# Redesigning a minibinder against RNA polymerase II transcription factor B subunit 5

The target is RNA polymerase II transcription factor B subunit 5, from Pseudomonadota.

Target sequence: MSAIKILARVLTSRVGPHIELAVETETGEVLKVLATEDQIDRLVDELEDMLNSPGEPDDGEPPEAA

Starting minibinder: SEAARNLLLRTRATLYVALFEHAFKSSPDGSRGRRSHEAFVARYERKKPGFSAKARRVYDALHDFQRAALREGPPAFERLKAEFNRRLDRILAQ

Predicted complex (target, then binder):
Amino acid sequence: MSAIKILARVLTSRVGPHIELAVETETGEVLKVLATEDQIDRLVDELEDMLNSPGEPDDGEPPEAA
Amino acid sequence: SEAARNLLLRTRATLYVALFEHAFKSSPDGSRGRRSHEAFVARYERKKPGFSAKARRVYDALHDFQRAALREGPPAFERLKAEFNRRLDRILAQ
Repeated sequence: MSAIKILARVLTSRVGPHIELAVETETGEVLKVLATEDQIDRLVDELEDMLNSPGEPDDGEPPEAA
Repeated sequence: SEAARNLLLRTRATLYVALFEHAFKSSPDGSRGRRSHEAFVARYERKKPGFSAKARRVYDALHDFQRAALREGPPAFERLKAEFNRRLDRILAQ
């Protein structure tokens, strides 16, 4: 079982018909995966939804009701 | 946190550049690059009501980069990418 790691940066490169993602952690570990264009597209969409959410609450305080 | 939000903004920008670069370099007639840009614009239009000011500036920088690359063509790509990354650094430093 792997421990939860904190993301430091993401690097990309082209590998044939795929995009290689190199995910680097704050402790210097690197995981490389190959992704299709469609997989990256979906990942971008997920990140946009996260970034467009209303402000994040502090620990123990729920978000303001909308 | 601001640092976490900036990391997410930079990660998203990296993925957008990767998607566009892949498409731009994959078709000799430029058609895939144009379609990638159109998809980017369509996504922005769907999501923009929720963007912060900083997120909008990042999106504008990506938009300008993609348009410039489509206009100038492959020889300019790496220069334009470097210019985009410098602009991104300025936006995230605010």

All structures here, and all gains, losses and ties, are computed rather than measured.

## Round 1: T14W and Y16L

With T14W and Y16L in its first helix, the binder scores level with the starting design, which remains the running best. Binder T14 rests against target T12, which the larger tryptophan only grazes. Binder Y16 lies against target V44 and E48 and hydrogen-bonds to E48, whereas leucine keeps just the V44 contact. The tie suggests that this hydrogen bond is dispensable, unless the two mutations offset each other.

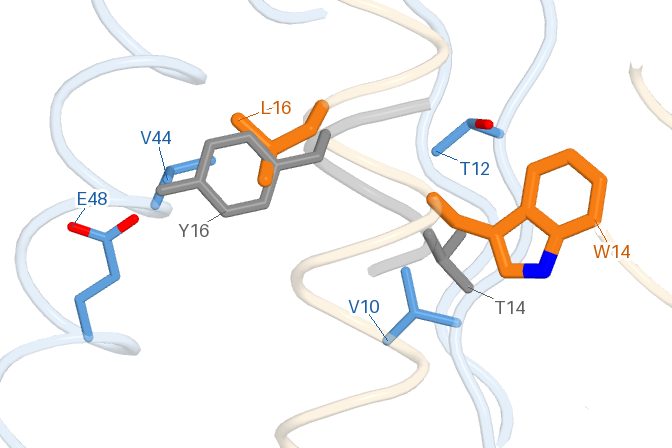
T14W and Y16L, with old side chains in gray, new ones in orange, and target V10, T12, V44 and E48 in blue. Each close-up shows one of several predicted models, with close polar atoms joined by dashes; the text goes by what most predictions agree on, which may be fewer bonds.

## Round 2: L7K and L15W

The pair L7K and L15W, also in helix 1, is expected to reduce affinity and is dropped. In the running best, binder L7 meets the target's own L7, and binder L15 sits among target I40, L43 and V44. The variant cannot be placed reliably on the target, so its contacts are unknown. Lysine brings charge to a nonpolar contact, and tryptophan may be too bulky for the patch that leucine occupies.

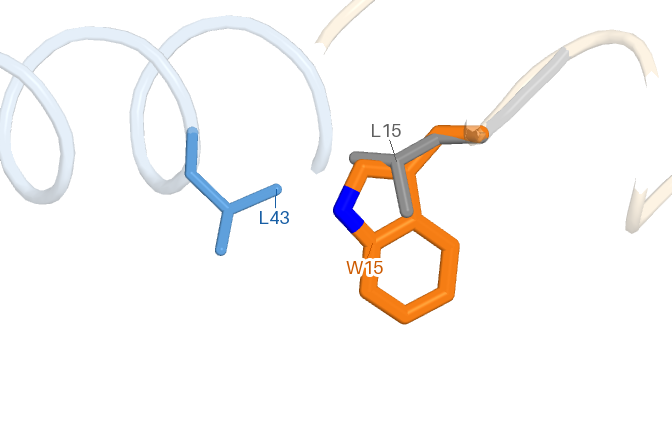
L15W beside target L43, with the old binder superimposed on the new pose.

## Round 3: A18Y and H22F

Computed binding goes down with A18Y and H22F, leaving the running best unchanged. Further along helix 1, binder A18 fits against target T12 and I19, while binder H22 touches target P17, I19 and E37. No dependable binding geometry emerges for the variant. Tyrosine might crowd the space around alanine, and phenylalanine lacks the polar ring atoms that may suit a neighbouring glutamate.

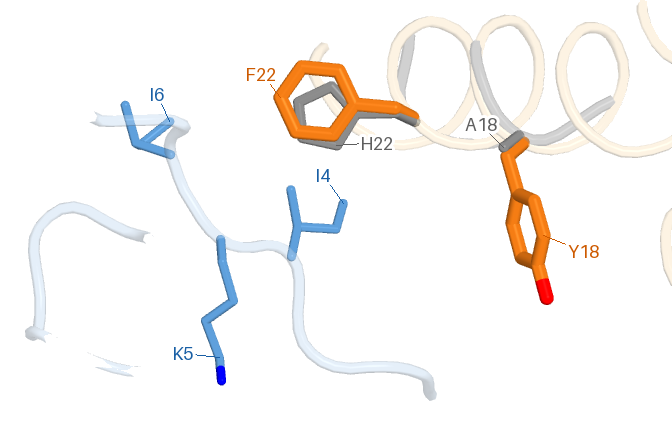
H22F and A18Y with target I4, K5 and I6, the old binder overlaid on the new pose.

## Round 4: Y16P and A39D

The design carrying Y16P and A39D comes out behind in the prediction and is set aside. Binder Y16 contacts target V44 and E48, while binder A39, in helix 2, has no lasting target contact. The variant's placement is uncertain, but proline is the likelier cause: it cannot donate a backbone hydrogen bond and may distort the middle of helix 1.

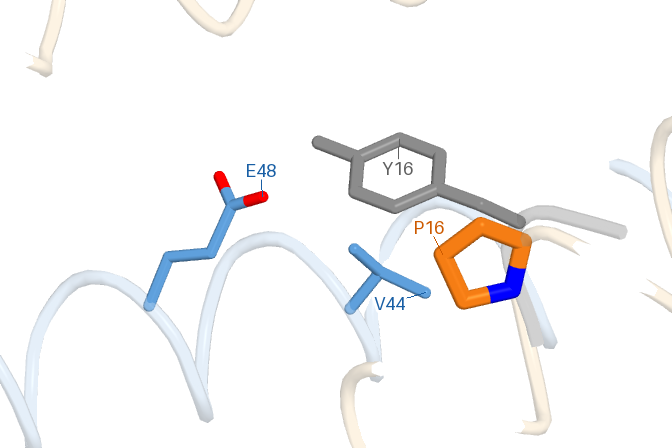
Y16P alongside target V44 and E48.

## Round 5: L15I and E21Y

Together, L15I and E21Y underperform the running best in silico, and neither is kept. Binder L15 nestles against target I40, L43 and V44, whereas binder E21 only brushes target R14. The new complex is too uncertain to read. Isoleucine matches leucine in size but branches closer to the backbone, so shape may matter here, although the tyrosine could also be responsible.

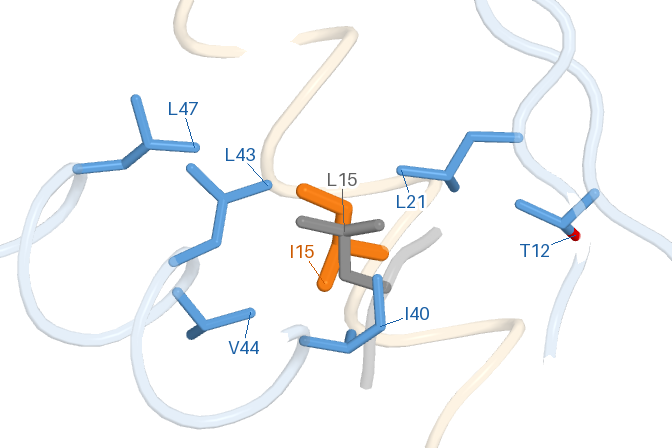
L15I among target T12, L21, I40, L43, V44 and L47.

## Round 6: A55S and H63A

A55S and H63A, both in helix 3, are expected to enhance affinity, and this design becomes the running best. Neither position holds a steady target contact before or after, so direct interactions do not explain the gain.

Elsewhere, binder R5 reaches target L51, binder R12 reaches target L47, and a salt bridge from binder K47 moves from target D49 to E48. Binder Y16 and L19 lose their packing against target E48 and D41, respectively. The helices may be settling differently, but neither mutation can be credited alone.

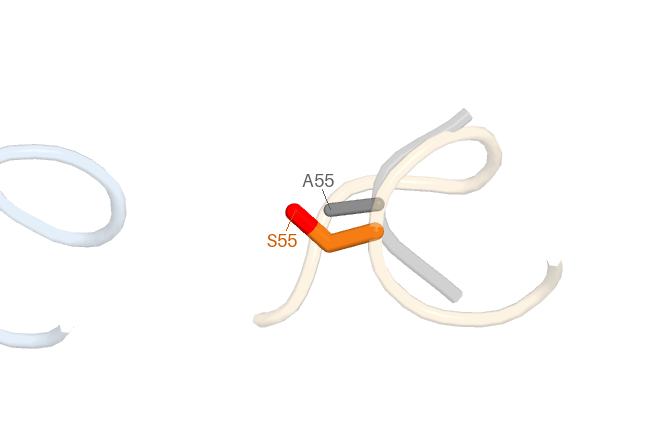
A55S, with no target residue near enough to be drawn.

## Round 7: L9V and L15E

With L9V and L15E, computed binding goes down sharply, and both are discarded. These helix 1 leucines make hydrophobic contacts, L9 with target L51 and L15 with target I40, L43 and V44. The variant has no trustworthy pose. Burying a glutamate among nonpolar side chains would be costly, and the shorter valine might fall short of target L51.

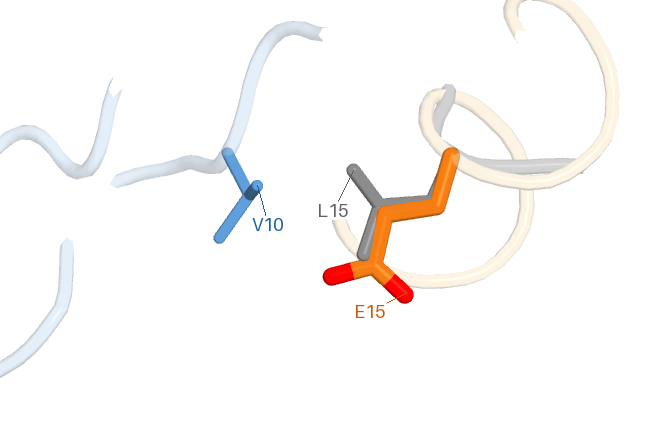
L15E near target V10, with the old binder aligned to the new pose.

## Round 8: A23M and R43Y

The combination of A23M and R43Y scores far below the running best and is not carried forward. Binder A23 skims target E37, while binder R43, in helix 2, forms salt bridges with target D41 and D45. The new side chains cannot be located with confidence. Tyrosine has no positive charge to offer those aspartates, which may explain the drop, though methionine could also crowd its surroundings.

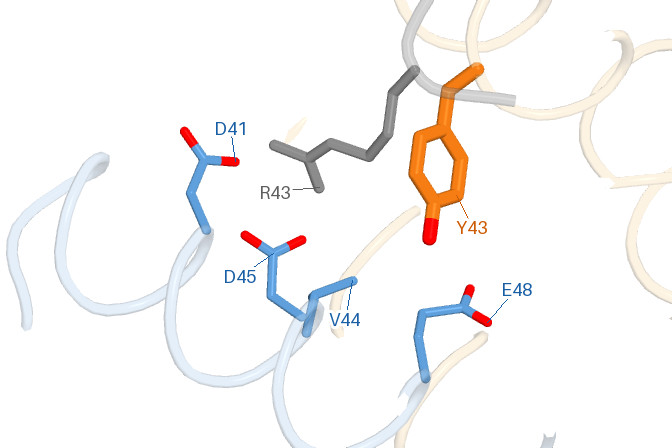
R43Y with target D41, V44, D45 and E48.

## Round 9: L15T and K25Q

L15T and K25Q are expected to reduce affinity greatly, so the running best stands. The prediction offers no reliable arrangement for this variant. Threonine is smaller and more polar than binder L15 and would probably cover target I40, L43 and V44 poorly. Glutamine replaces a lysine that lies against target R14, and its share of the loss cannot be separated.

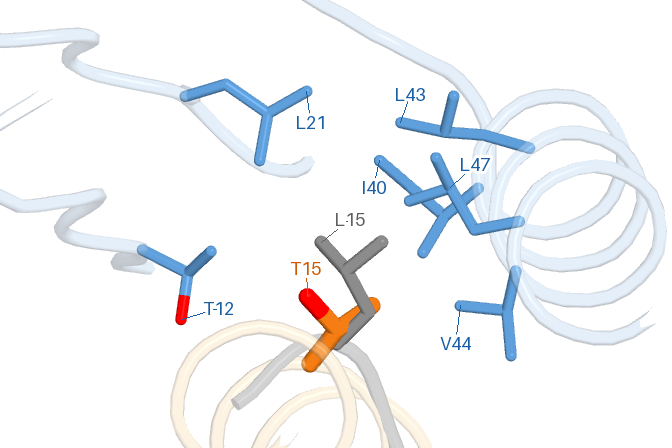
L15T surrounded by target T12, L21, I40, L43, V44 and L47.

## Round 10: R12I and L80A

The design with R12I and L80A comes out far ahead in the prediction and takes over as the running best. In helix 1, binder R12 touches target L47 and L51. Isoleucine keeps both and adds target V44 and E48. Nearby, binder L8 gains target L47 and M50, and binder Y16 again leans on target E48, while binder T11 loses target L47.

A compact hydrophobic side chain plausibly suits this largely nonpolar face of the target helix better than a long, charged one. Binder position 80, in helix 4, has no persistent target contact as leucine or alanine. That makes R12I the likelier source of the gain, though it is not tested alone.

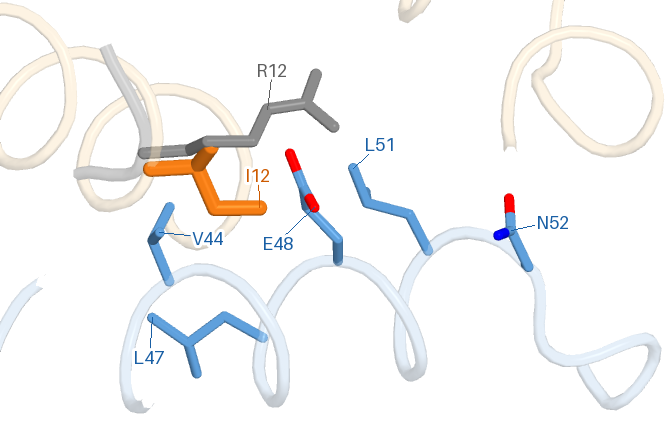
R12I facing target V44, L47, E48, L51 and N52.

## Round 11: E21S and K47R

Computed binding holds about steady with E21S and K47R, and the running best is retained. Serine gives up the faint contact between binder E21 and target R14. In helix 2, arginine reproduces what binder K47 does, including salt bridges to target D45, E48 and D49 and a hydrogen bond to the D45 backbone. Some neighbouring contacts shift, but either positive side chain appears to suit this acidic cluster.

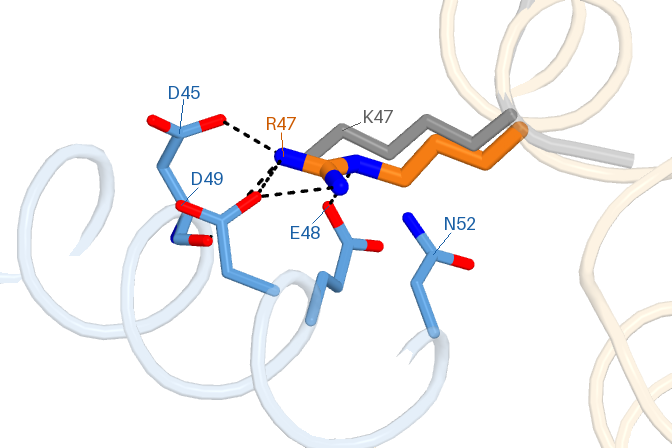
K47R next to target D45, E48, D49 and N52.

## Round 12: L7Y and L15F

The L7Y and L15F variant underperforms by a wide margin in silico and is dropped. Tyrosine preserves the contact with target L7. Phenylalanine retains target I40, L43 and V44 and extends to V10 and L47, while binder T11 loses its contact with target V10. Touching more of the target need not mean fitting it better: the ring may keep helix 1 from seating closely.

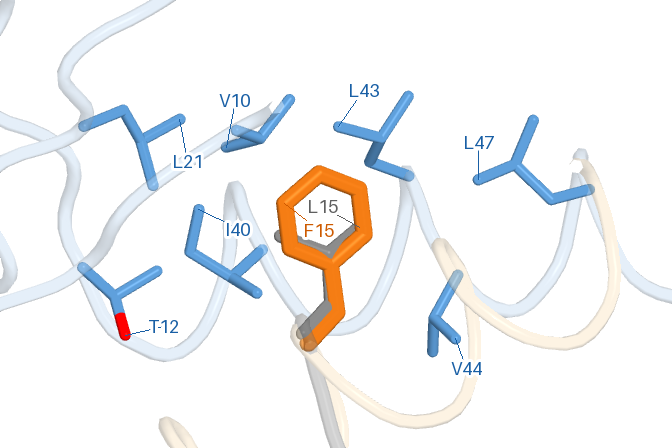
L15F amid target V10, T12, L21, I40, L43, V44 and L47.

## Round 13: A18F and L19D

A18F and L19D together score far below the running best, and neither is adopted. Phenylalanine adds target S13 and R14 to alanine's contacts with T12 and I19. Binder L19 lies across target E37, I40 and D41, but aspartate holds none of them, plausibly because the two acidic residues repel it. Binder I12, L15 and H22 also lose target V44, I40 and P17, respectively, suggesting a disturbance along helix 1.

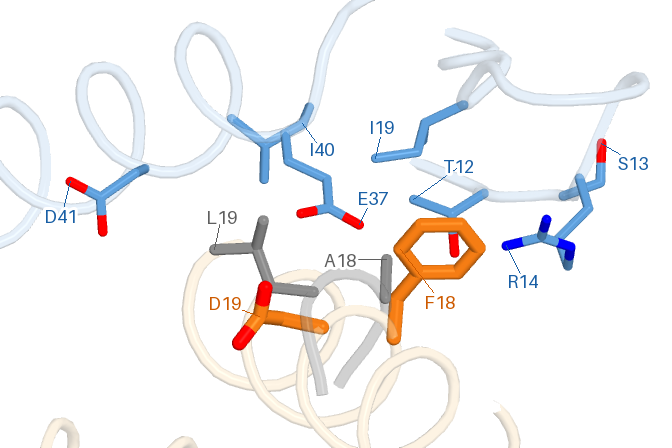
A18F and L19D with target T12, S13, R14, I19, E37, I40 and D41.

## Round 14: A18R and K47L

Introducing A18R and K47L is expected to reduce affinity, so the running best stays. Arginine keeps alanine's contacts, reaches target S13 and hydrogen-bonds to target T12. Leucine at binder position 47 still touches target E48 but forfeits the salt bridges to D45, E48 and D49, along with the bond to the D45 backbone. The lost charge pairing may outweigh anything that the arginine adds.

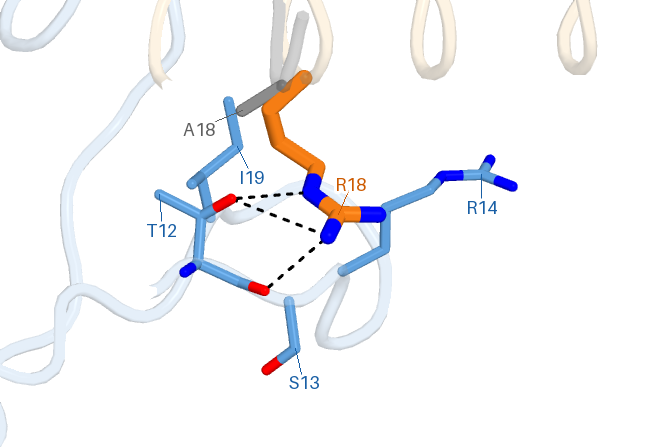
A18R beside target T12, S13, R14 and I19.

## Round 15: S55A and Y59H

Computed binding goes up with S55A and Y59H in helix 3, giving a new running best. Binder position 55 returns to its original alanine, which, like the serine, only grazes target L51. Histidine keeps the hydrogen bond from binder position 59 to target E48 but gives up tyrosine's packing against E48 and L51.

Binder R43 gains a salt bridge to target D45 and binder F51 meets target E48, while binder R5 loses a hydrogen bond to the target L51 backbone. The smaller ring may let its neighbours settle closer. The reversion also hints that serine is not essential to the gain in round 6.

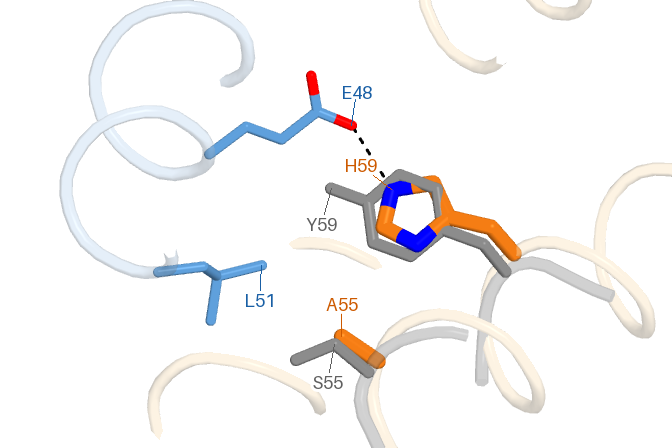
Y59H and S55A with target E48 and L51.

## Round 16: L7Y and L8Y

With L7Y and L8Y, the design comes out far behind in the prediction and is set aside. Binder Y7 merely brushes target L7, A8 and V10, where leucine sits firmly against L7. Binder Y8 keeps target M50 and L51 but loses L47, and binder F51 loses target L51. The start of helix 1 seems to accommodate leucines more readily than large rings with polar tips.

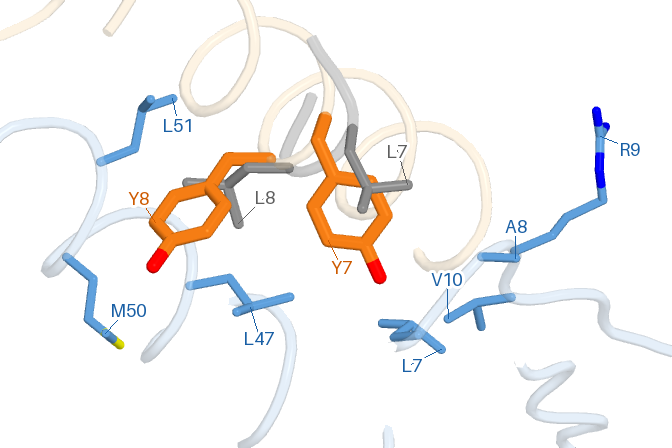
L8Y and L7Y near target L7, A8, R9, V10, L47, M50 and L51.

## Round 17: K25Y and F51K

K25Y and F51K send computed binding steeply down, and both are left behind. Tyrosine maintains the contact that binder K25 makes with target R14. Binder F51, in a loop, covers target E48, L51 and N52; lysine keeps only N52 and adds a hydrogen bond to the target S53 backbone. The salt bridge from binder R32 to target E37 also disappears. Losing the aromatic cover over target L51 is a plausible cause.

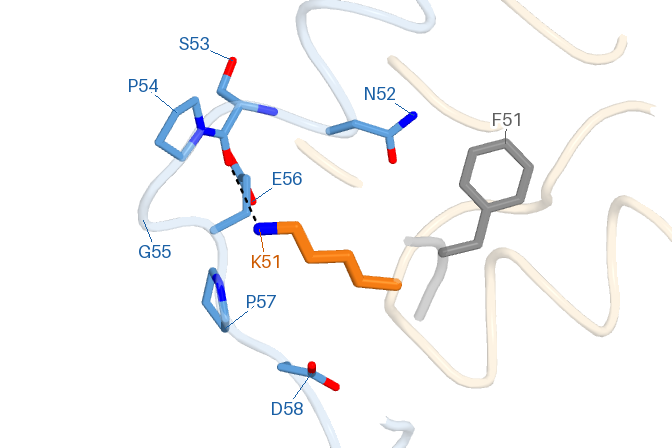
F51K with target N52 through D58, the old binder superimposed on the new pose.

## Round 18: R43Y and H59K

The pairing of R43Y and H59K underperforms the running best in silico and is not kept. Tyrosine trades the salt bridges with target D41 and D45 for contact with E48, and binder K47 also loses its bonds to target D45. Lysine at binder position 59 turns a hydrogen bond with target E48 into a salt bridge, apparently without compensating. As in round 8, the result suggests that binder position 43 benefits from positive charge.

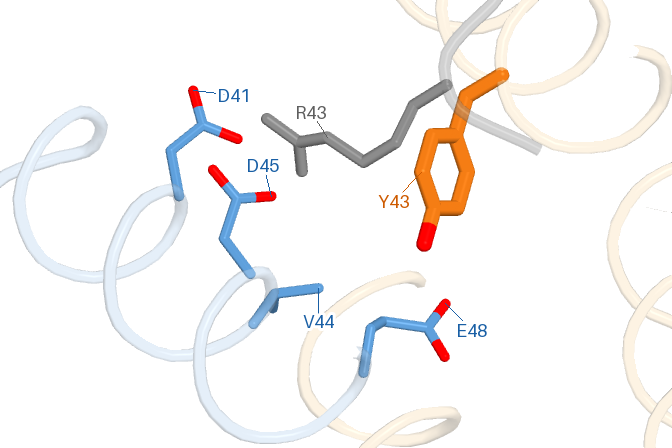
R43Y opposite target D41, V44, D45 and E48.

## Round 19: L7W and Y16A

L7W and Y16A are expected to reduce affinity substantially, leaving the running best in place. Tryptophan makes only glancing contact with target L7 and A8, replacing leucine's closer fit against L7. Alanine at binder position 16 loses target E48 and scarcely reaches V44, which binder I12 also loses. Since leucine at position 16 is tolerated in round 1, covering target V44 may matter more than the hydrogen bond, although the tryptophan could account for much of this drop.

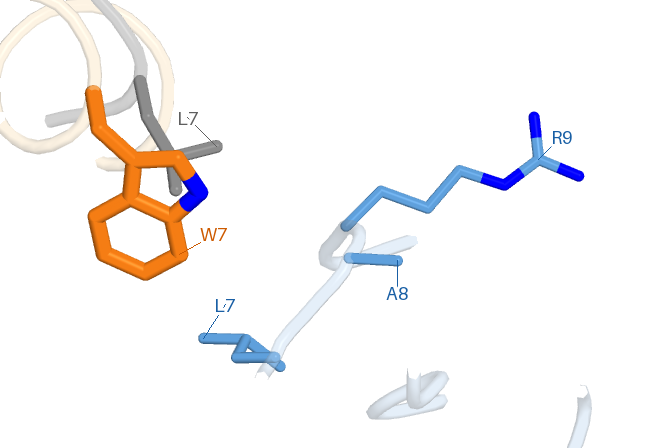
L7W alongside target L7, A8 and R9.

## The overall best design

The best design is the one from round 15. It carries R12I, Y59H, H63A and L80A, scores far above the starting binder, and has a confidently predicted interface.

Final sequence: SEAARNLLLRTIATLYVALFEHAFKSSPDGSRGRRSHEAFVARYERKKPGFSAKARRVHDALADFQRAALREGPPAFERAKAEFNRRLDRILAQ

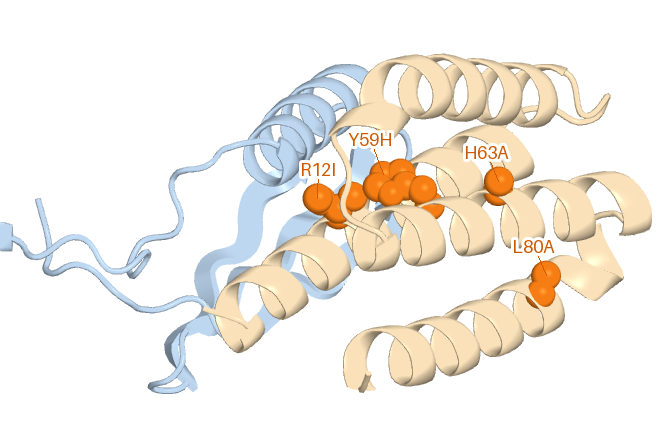
The whole final complex, with the target in pale blue, the binder in pale orange, and side chains that differ from the start as orange spheres.

## What this target wants from a binder

The predictions favor a stripe of medium-sized hydrophobic side chains along binder helix 1. Binder L8, L9, I12, L15 and L19 cover target I40, L43, V44, L47, M50 and L51, while binder L7, T11 and a small A18 meet target L7, V10, T12 and I19. Binder position 16 appears to need enough bulk to reach target V44, and binder F51 adds aromatic cover over target L51.

Around this core, the predictions favor positive charge facing the target's acidic residues: binder R32 at E37, R43 at D41 and D45, and lysine or arginine at position 47 for D45, E48 and D49. Histidine at binder position 59 supplies a compact hydrogen-bonding partner for target E48. The alanines at binder positions 63 and 80 accompany predicted gains without a clear contact role.

Because every mutation comes paired with another, rules for single positions remain inferences. The most consistent is to keep binder L15, since larger, differently branched, polar and charged replacements all appear in designs that score lower. The predictions also argue against bulky rings at binder positions 7, 8 and 18, proline within helix 1, acidic residues in the hydrophobic stripe, lysine at position 51, and removing the positive charge at 43 or 47.